# Nanobody recognition of an archaeal DUF433 domain-containing protein

The target was a DUF433 domain-containing protein from Archaea: MSQVTRRIVRELHDEPHLEGRRITVQFIKEQVEERGLDPRTVADRHDLDVADVYRALTYYHDHPEEMRTIERQQQSAIEKHDHLTTDPDDVRD

The starting nanobody, numbered sequentially along its chain, was: DVQLQESGGGLVQAGGSLRLSCAASGSAFYGYTLGWWRQAPGKEREFVARIDPGDYTELADSVKGRFTISIDSAENTLALQMNRLKPEDTAVYYCFAERRVRYWGQGTQVTVSS

The predicted pose of the binder on its target:
Amino acid sequence: MSQVTRRIVRELHDEPHLEGRRITVQFIKEQVEERGLDPRTVADRHDLDVADVYRALTYYHDHPEEMRTIERQQQSAIEKHDHLTTDPDDVRD
Amino acid sequence: DVQLQESGGGLVQAGGSLRLSCAASGSAFYGYTLGWWRQAPGKEREFVARIDPGDYTELADSVKGRFTISIDSAENTLALQMNRLKPEDTAVYYCFAERRVRYWGQGTQVTVSS
Repeated sequence: MSQVTRRIVRELHDEPHLEGRRITVQFIKEQVEERGLDPRTVADRHDLDVADVYRALTYYHDHPEEMRTIERQQQSAIEKHDHLTTDPDDVRD
Repeated sequence: DVQLQESGGGLVQAGGSLRLSCAASGSAFYGYTLGWWRQAPGKEREFVARIDPGDYTELADSVKGRFTISIDSAENTLALQMNRLKPEDTAVYYCFAERRVRYWGQGTQVTVSS
């Protein structure tokens, strides 16, 4: 069975993700490096090859300025959200 | 900002089905957990279903086996298929998108008559 190789692409202007999937580089990094999940577990859970997981991790660490820019944009969204009164009371899972 | 718009709500007889849709503006579908909460009159908002960026799904026990959450990846549209509806499913259903913060749609009313 041939392996499917997925590129890291920017089909939307603002964030790198796996080709053909909604899975971003940052999502993979968070699952593995912040939540501590084994790369094989992440691959199995999301129907990926483990190589795709390592490719996303490699991209994250090879592009620190890009990833910091994404994090700053997320921080700006947090601050803007905190000024809005239209968000209902949250229950987080 | 992420903007969400629900559609597909309405009045249906008990035992019937409805399909809710949620369209998002901008680039919200990549990297977000998407899902549904509902709020019946006089009750607190309760979780219904969610799908993470990697398509892993979770449903509330009260709807397992009756509701299905899915994404049309080509259209970036979130859907909730609701089968075997009961009067206790009557509520306003809210689409959400969550990453660092949670964004909500305006809600769509589902009314299940006996």

All structures were computed, and each reported effect rests on a prediction of the interface rather than on a measurement.

## CDR1 and its neighbouring loops

The binder edits G31→T and V101→H, placed in the starting design, seemed unfavorable to predicted binding. T31 lay against target H13 but lacked glycine's backbone hydrogen bond to target R22, while H101 kept target I78 and lost H81. Binder Y32 also lost its bond to R22, suggesting that the branched threonine disturbed the loop.

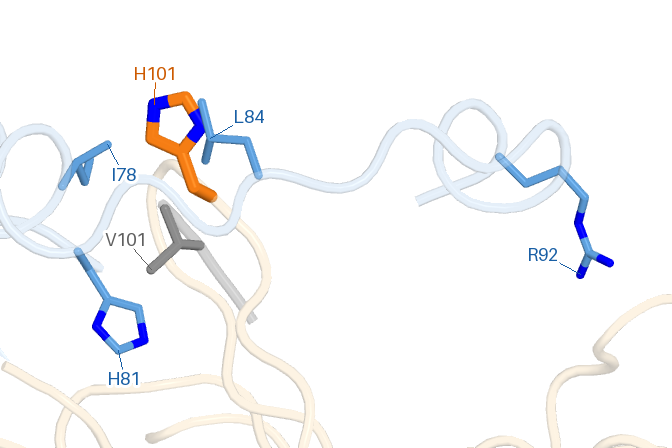
V101→H near target I78 and H81, with the old side chain gray, the new one orange and target residues blue. Only one of the repeated predictions is pictured each time, with dashes for its possible hydrogen bonds; the text follows the consensus of the predictions, so the two can differ.

All told, the P53→Y, D55→Q mutant was predicted to bind far more weakly than the starting design. In CDR2, P53 had rested on target F27, and D55 had formed salt bridges with target R21 and R22. Removing that charge may have mattered, but the mutant could not be placed reliably.

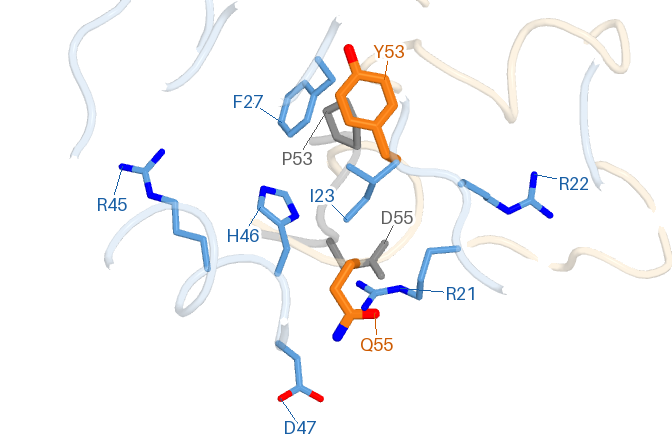
P53→Y and D55→Q with target R21, R22 and F27.

Upon Y30→I and G54→S, the modelled complex formed far more readily. The smaller I30 kept target H17 and R22 and exchanged L12 for D14. Serine added a side chain that packed against and hydrogen-bonded to target H46, while its backbone bonded to target R21. Either edit could have been responsible, and both were carried forward in the current lead.

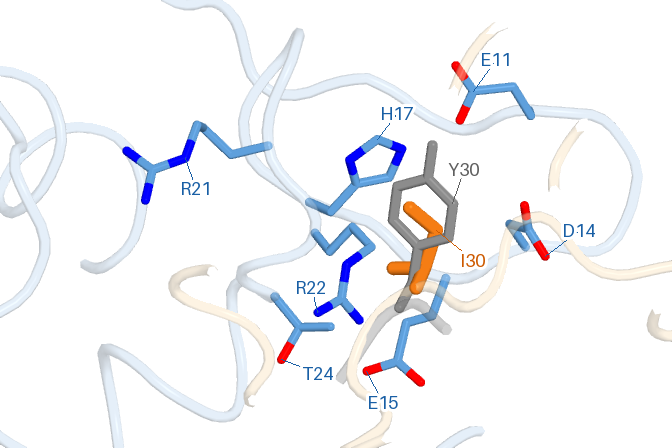
Y30→I among target D14, H17 and R22.

In the current lead, I30→F and T33→D appeared strongly unfavorable to predicted binding. F30 leaned toward target L12 and H13 in place of D14, and binder Y32 lost its backbone bond to target R22. Position 33 made no lasting contact before or after, so any effect of its new charge was probably indirect.

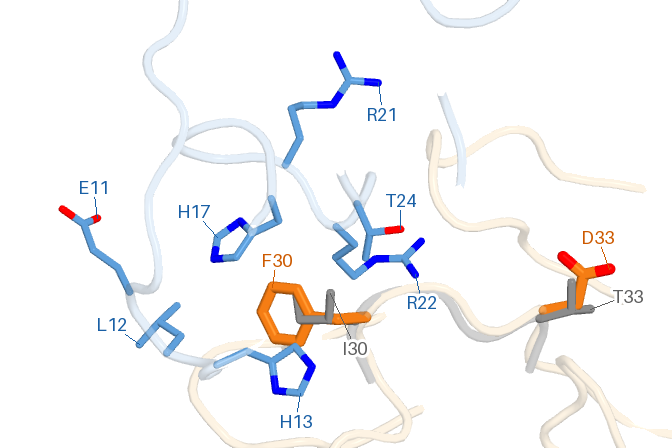
I30→F and T33→D with target L12, H13 and R22.

The mutant pairing I30→F with R99→Y was computed to bind far more weakly. Its pose was uncertain, leaving the new contacts unknown. In CDR3, R99 had hydrogen-bonded to target Q26 and formed a salt bridge with target E15, a pairing that neutral tyrosine could not reproduce.

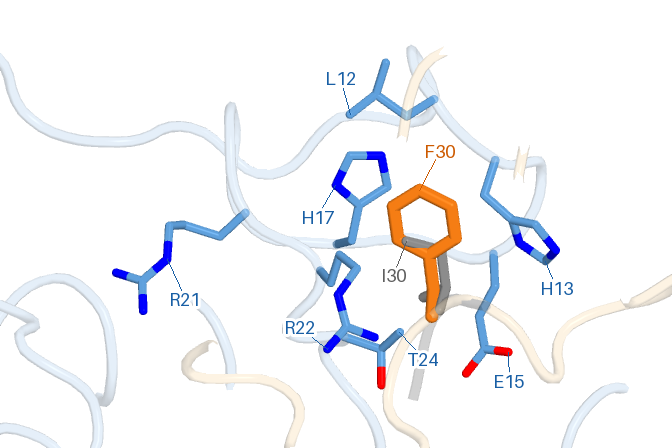
I30→F with target H13, H17 and R22.

With I30→A and Y32→A, the predicted complex formed less readily. The binder shifted, A30 reached only target L12, and binder D55 lost its salt bridge to target R22. Since A32 preserved the backbone bond to R22, the missing isoleucine packing seemed the likelier cause.

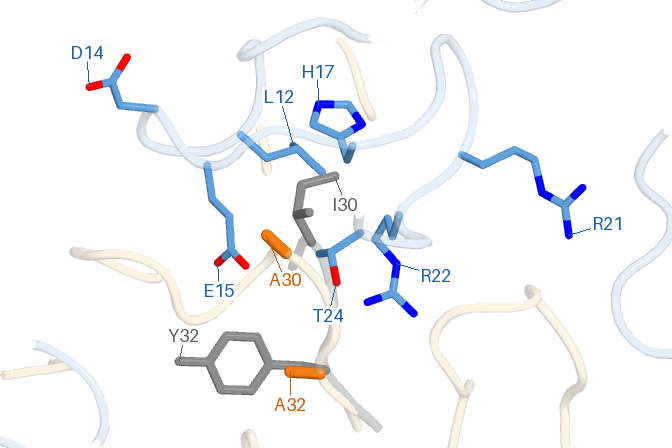
I30→A and Y32→A near target L12, H17 and R22.

## CDR3 and the target helices

Introducing S54→G and V101→R seemed highly detrimental to modelled binding. Glycine retained backbone bonds to target R21 and H46 but had no side chain to lay against H46. R101 hydrogen-bonded to target H81 while giving up valine's hydrophobic contact with target I78.

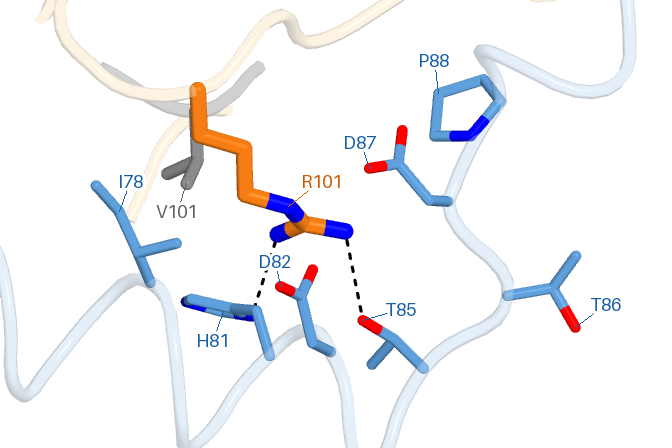
V101→R beside target I78 and H81.

Overall, the A28→D, V101→T mutant was expected to bind far more weakly than the current lead. A28 had only grazed target D14, whereas D28 met target L12 and hydrogen-bonded to H13. T101 kept valine's partners, target I78 and H81. The contacts did not explain the decline, although a hydroxyl beside I78 may have been costly.

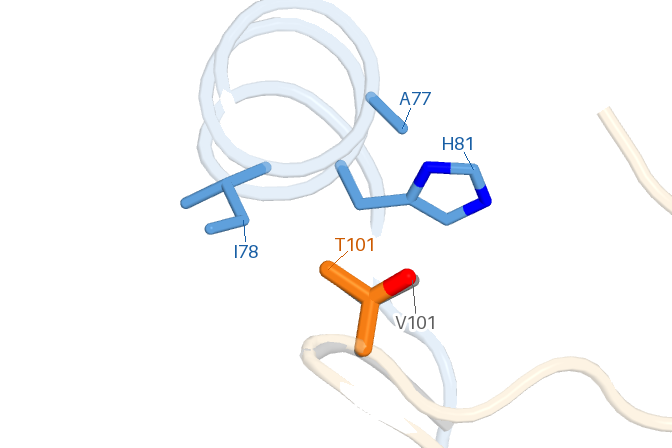
V101→T beside target A77, I78 and H81.

After D55→S and R100→Y, the computed complex formed much less readily. S55 lost the salt bridge to target R22. Y100 still contacted target Q74 and I78 but lacked arginine's bond to Q26 and salt bridge to E30. The binder shifted, plausibly because both loops had lost a charged anchor.

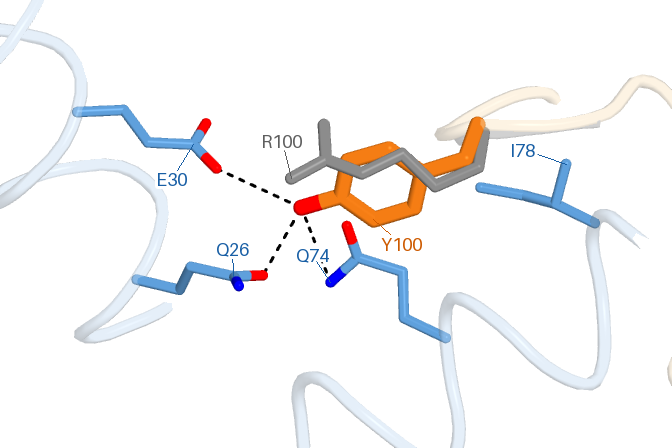
R100→Y among target Q26, E30, Q74 and I78.

## The surface around target R22 and H46

S54→Q and Y56→N, placed in the current lead, appeared unfavorable to predicted binding. The longer Q54 spread over target I23, F27 and H46 without serine's hydrogen bonds, and binder D55 lost its salt bridge to target R22. Neither residue at position 56 held a steady contact.

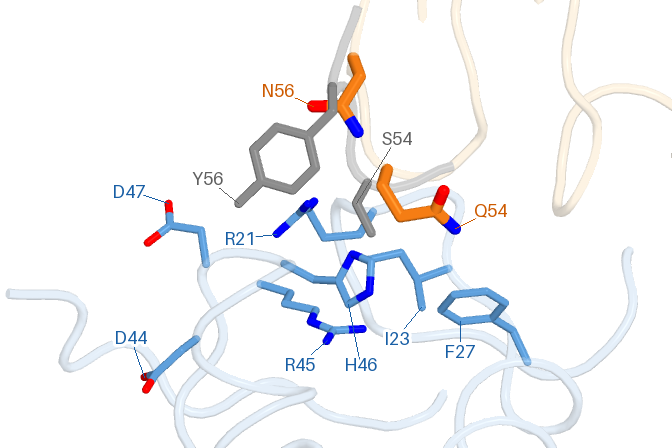
S54→Q and Y56→N with target I23, F27 and H46.

On balance, the F29→R, S54→M mutant was predicted to bind about as well as the current lead. R29 bonded to the backbone of target L12, while the CDR1 backbone bonds to target R22 disappeared. M54 traded serine's hydrogen bonds for packing across target I23, F27 and H46, a largely hydrophobic fit that may have offset the losses.

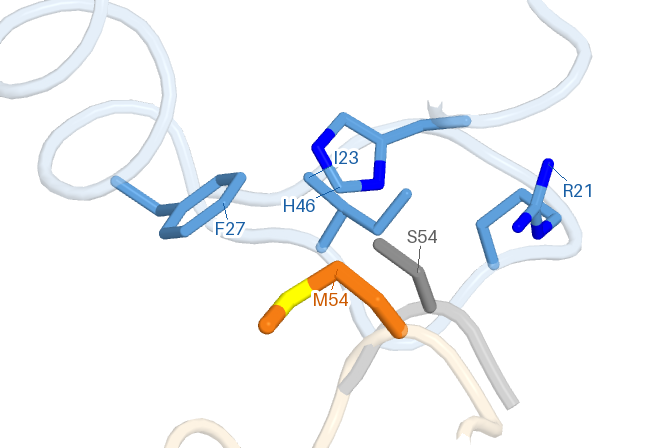
S54→M near target I23, F27 and H46.

Upon F29→N and D52→S, the modelled complex formed about as readily. Both positions bonded to target R22 through the backbone before and after, and N29 also lay against it. Such bonds need no particular side chain, which probably explained the tolerance.

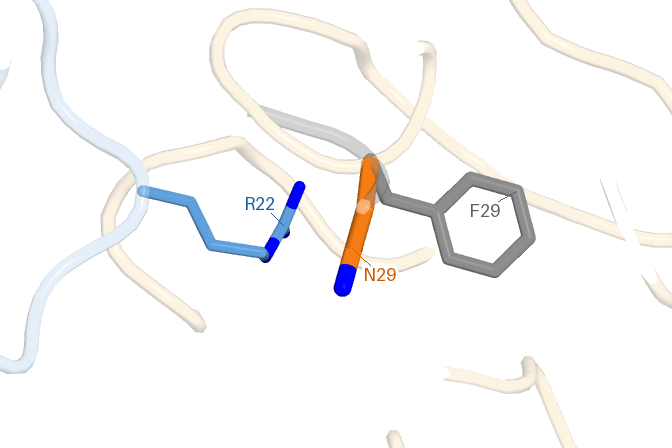
F29→N beside target R22.

Y32→R and P53→I seemed largely inconsequential for predicted binding. R32 kept the backbone bond to target R22. Proline had merely brushed target R22 and I23, whereas I53 settled on I23 and F27, without evident net benefit. The current lead remained unchanged.

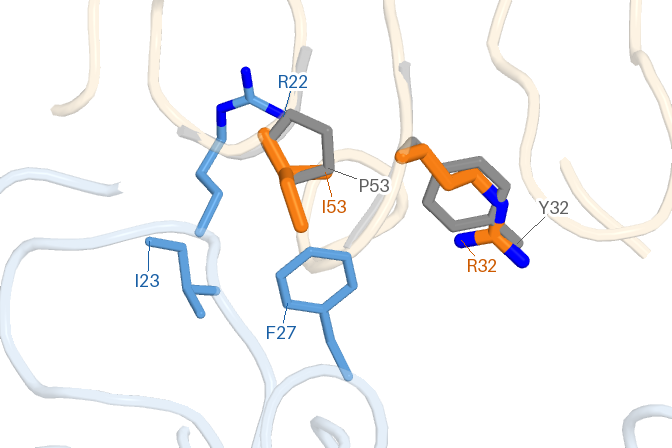
Y32→R and P53→I with target R22, I23 and F27.

The D55→F, R100→I mutant was computed to bind far more weakly. No dependable pose emerged. Hydrophobic side chains had replaced the salt-bridge partners of target R22 and E30, again suggesting that at least one of these charge pairs was important.

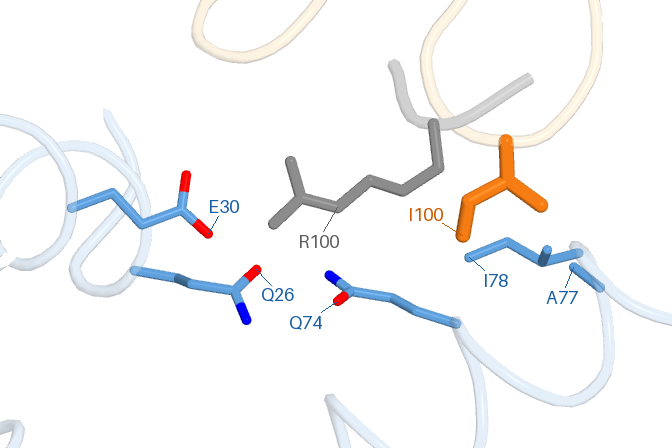
R100→I with target Q26, E30 and Q74.

With S54→N and Y56→S, the predicted complex formed more readily. N54 preserved the hydrogen bonds to target R21 and H46 and also reached target I23, apparently combining polarity with useful length. S56, like the tyrosine, had no stable partner. Farther away, binder G26 gained a backbone bond to target H13, and binder S27 and A28 bonded to target D14. Both edits passed into the current lead.

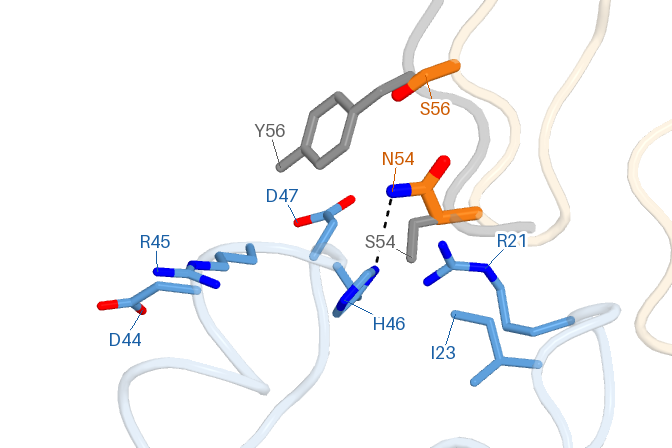
S54→N and Y56→S with target R21, I23 and H46.

## CDR3 and the CDR1 backbone

In this lead, R99→H and V101→Y appeared strongly unfavorable to modelled binding. The shorter, mostly neutral histidine was unlikely to replace arginine at target E15 and Q26, and tyrosine may have crowded valine's site on target I78. Without a trustworthy pose, both explanations remained tentative.

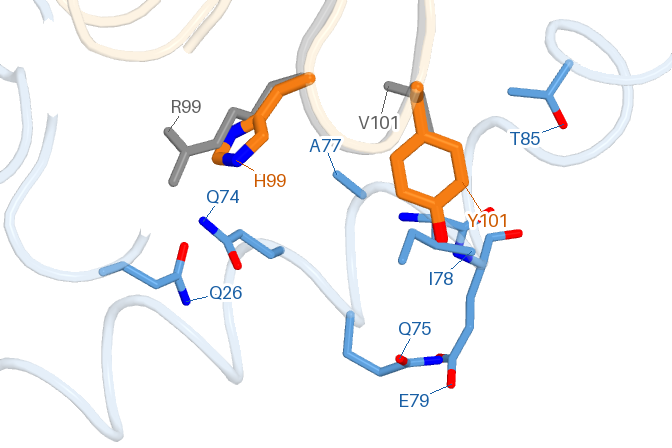
R99→H and V101→Y, laid onto the earlier design's pose, with target Q26, Q74 and I78.

All told, the F29→V, Y103→R mutant was expected to bind far more weakly. V29 kept its backbone bond to target R22 but lost the one to D14, and binder G26 and S27 released target H13 and D14. Position 103 only skirted target A77 and H81 in either form. A disturbed CDR1 was therefore plausible, although neither edit was tested alone.

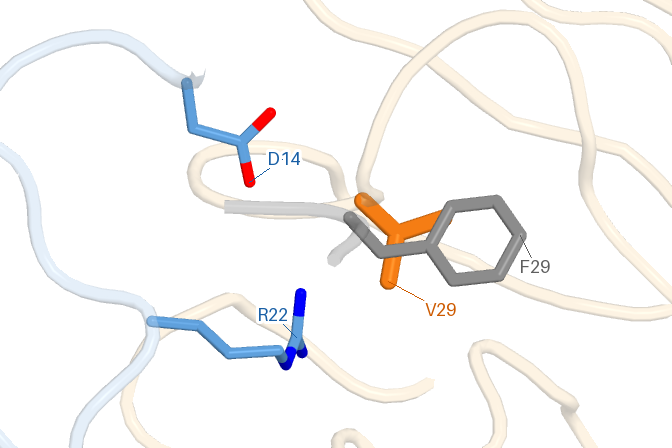
F29→V near target D14 and R22.

Following R100→N and Y103→L, the computed complex formed much less readily. N100 still lay against target Q74 and I78 but lost the hydrogen bonds to Q26 and Q74 and the salt bridge to E30. L103 stayed peripheral, pointing to arginine's reach and charge as the likelier loss.

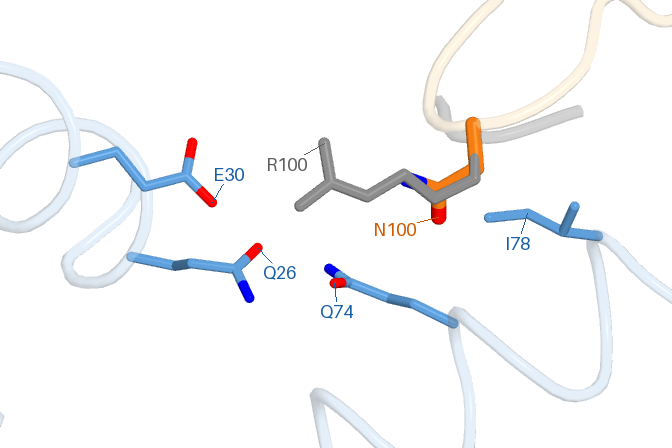
R100→N among target Q26, E30, Q74 and I78.

A28→L and N54→G, placed in the current lead, seemed highly unfavorable to predicted binding. L28 lost alanine's backbone bond to target D14, and neighbouring CDR1 contacts with H13 and D14 vanished too. G54 kept its backbone bond to target R21 but no longer engaged I23 or H46.

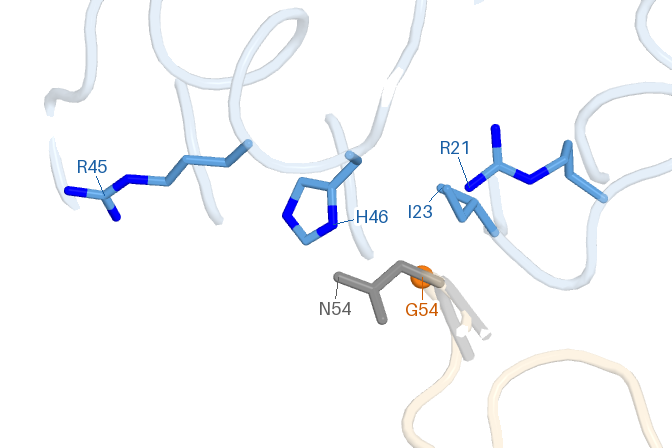
N54→G near target R21, I23 and H46.

## What the target wants from a binder

The best design carried Y30→I, G54→N and Y56→S and was predicted to bind far more strongly than the starting nanobody, with a confidently modelled interface.

Its sequence was: DVQLQESGGGLVQAGGSLRLSCAASGSAFIGYTLGWWRQAPGKEREFVARIDPNDSTELADSVKGRFTISIDSAENTLALQMNRLKPEDTAVYYCFAERRVRYWGQGTQVTVSS

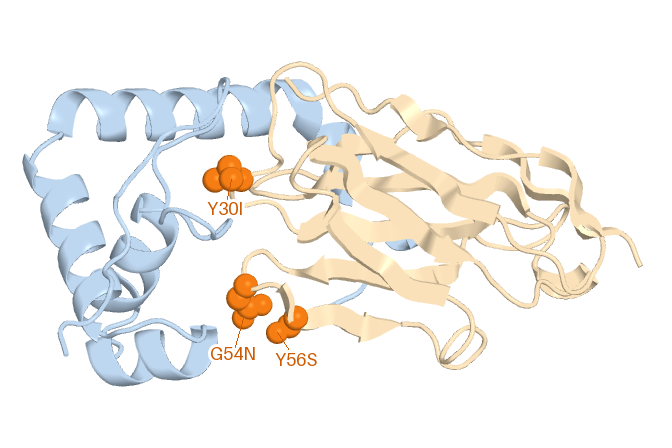
The whole final complex, with the target pale blue, the binder pale orange and the side chains that differ from the start as orange spheres.

The predictions favored a binder that surrounded target R22 with backbone hydrogen bonds from CDR1 and CDR2, with D55 opposite target R21 and R22, and with binder residues 26–29 bonded to target H13 and D14. They preferred a medium aliphatic side chain at binder position 30, and a compact polar one at 54 that could bond to target H46 while touching I23. In CDR3, they favored R99 and R100 facing target E15 and E30, and a small hydrophobic residue at 101 against target I78.

Because edits came in pairs, these preferences remained inferences. Binder positions 32, 52, 53 and 56 tolerated some changes, as did 29, although the valine mutant fared poorly. The predictions argued against removing the charges at 55, 99 or 100, enlarging A28, placing phenylalanine or alanine at 30, returning 54 to glycine, or making 101 polar or bulky.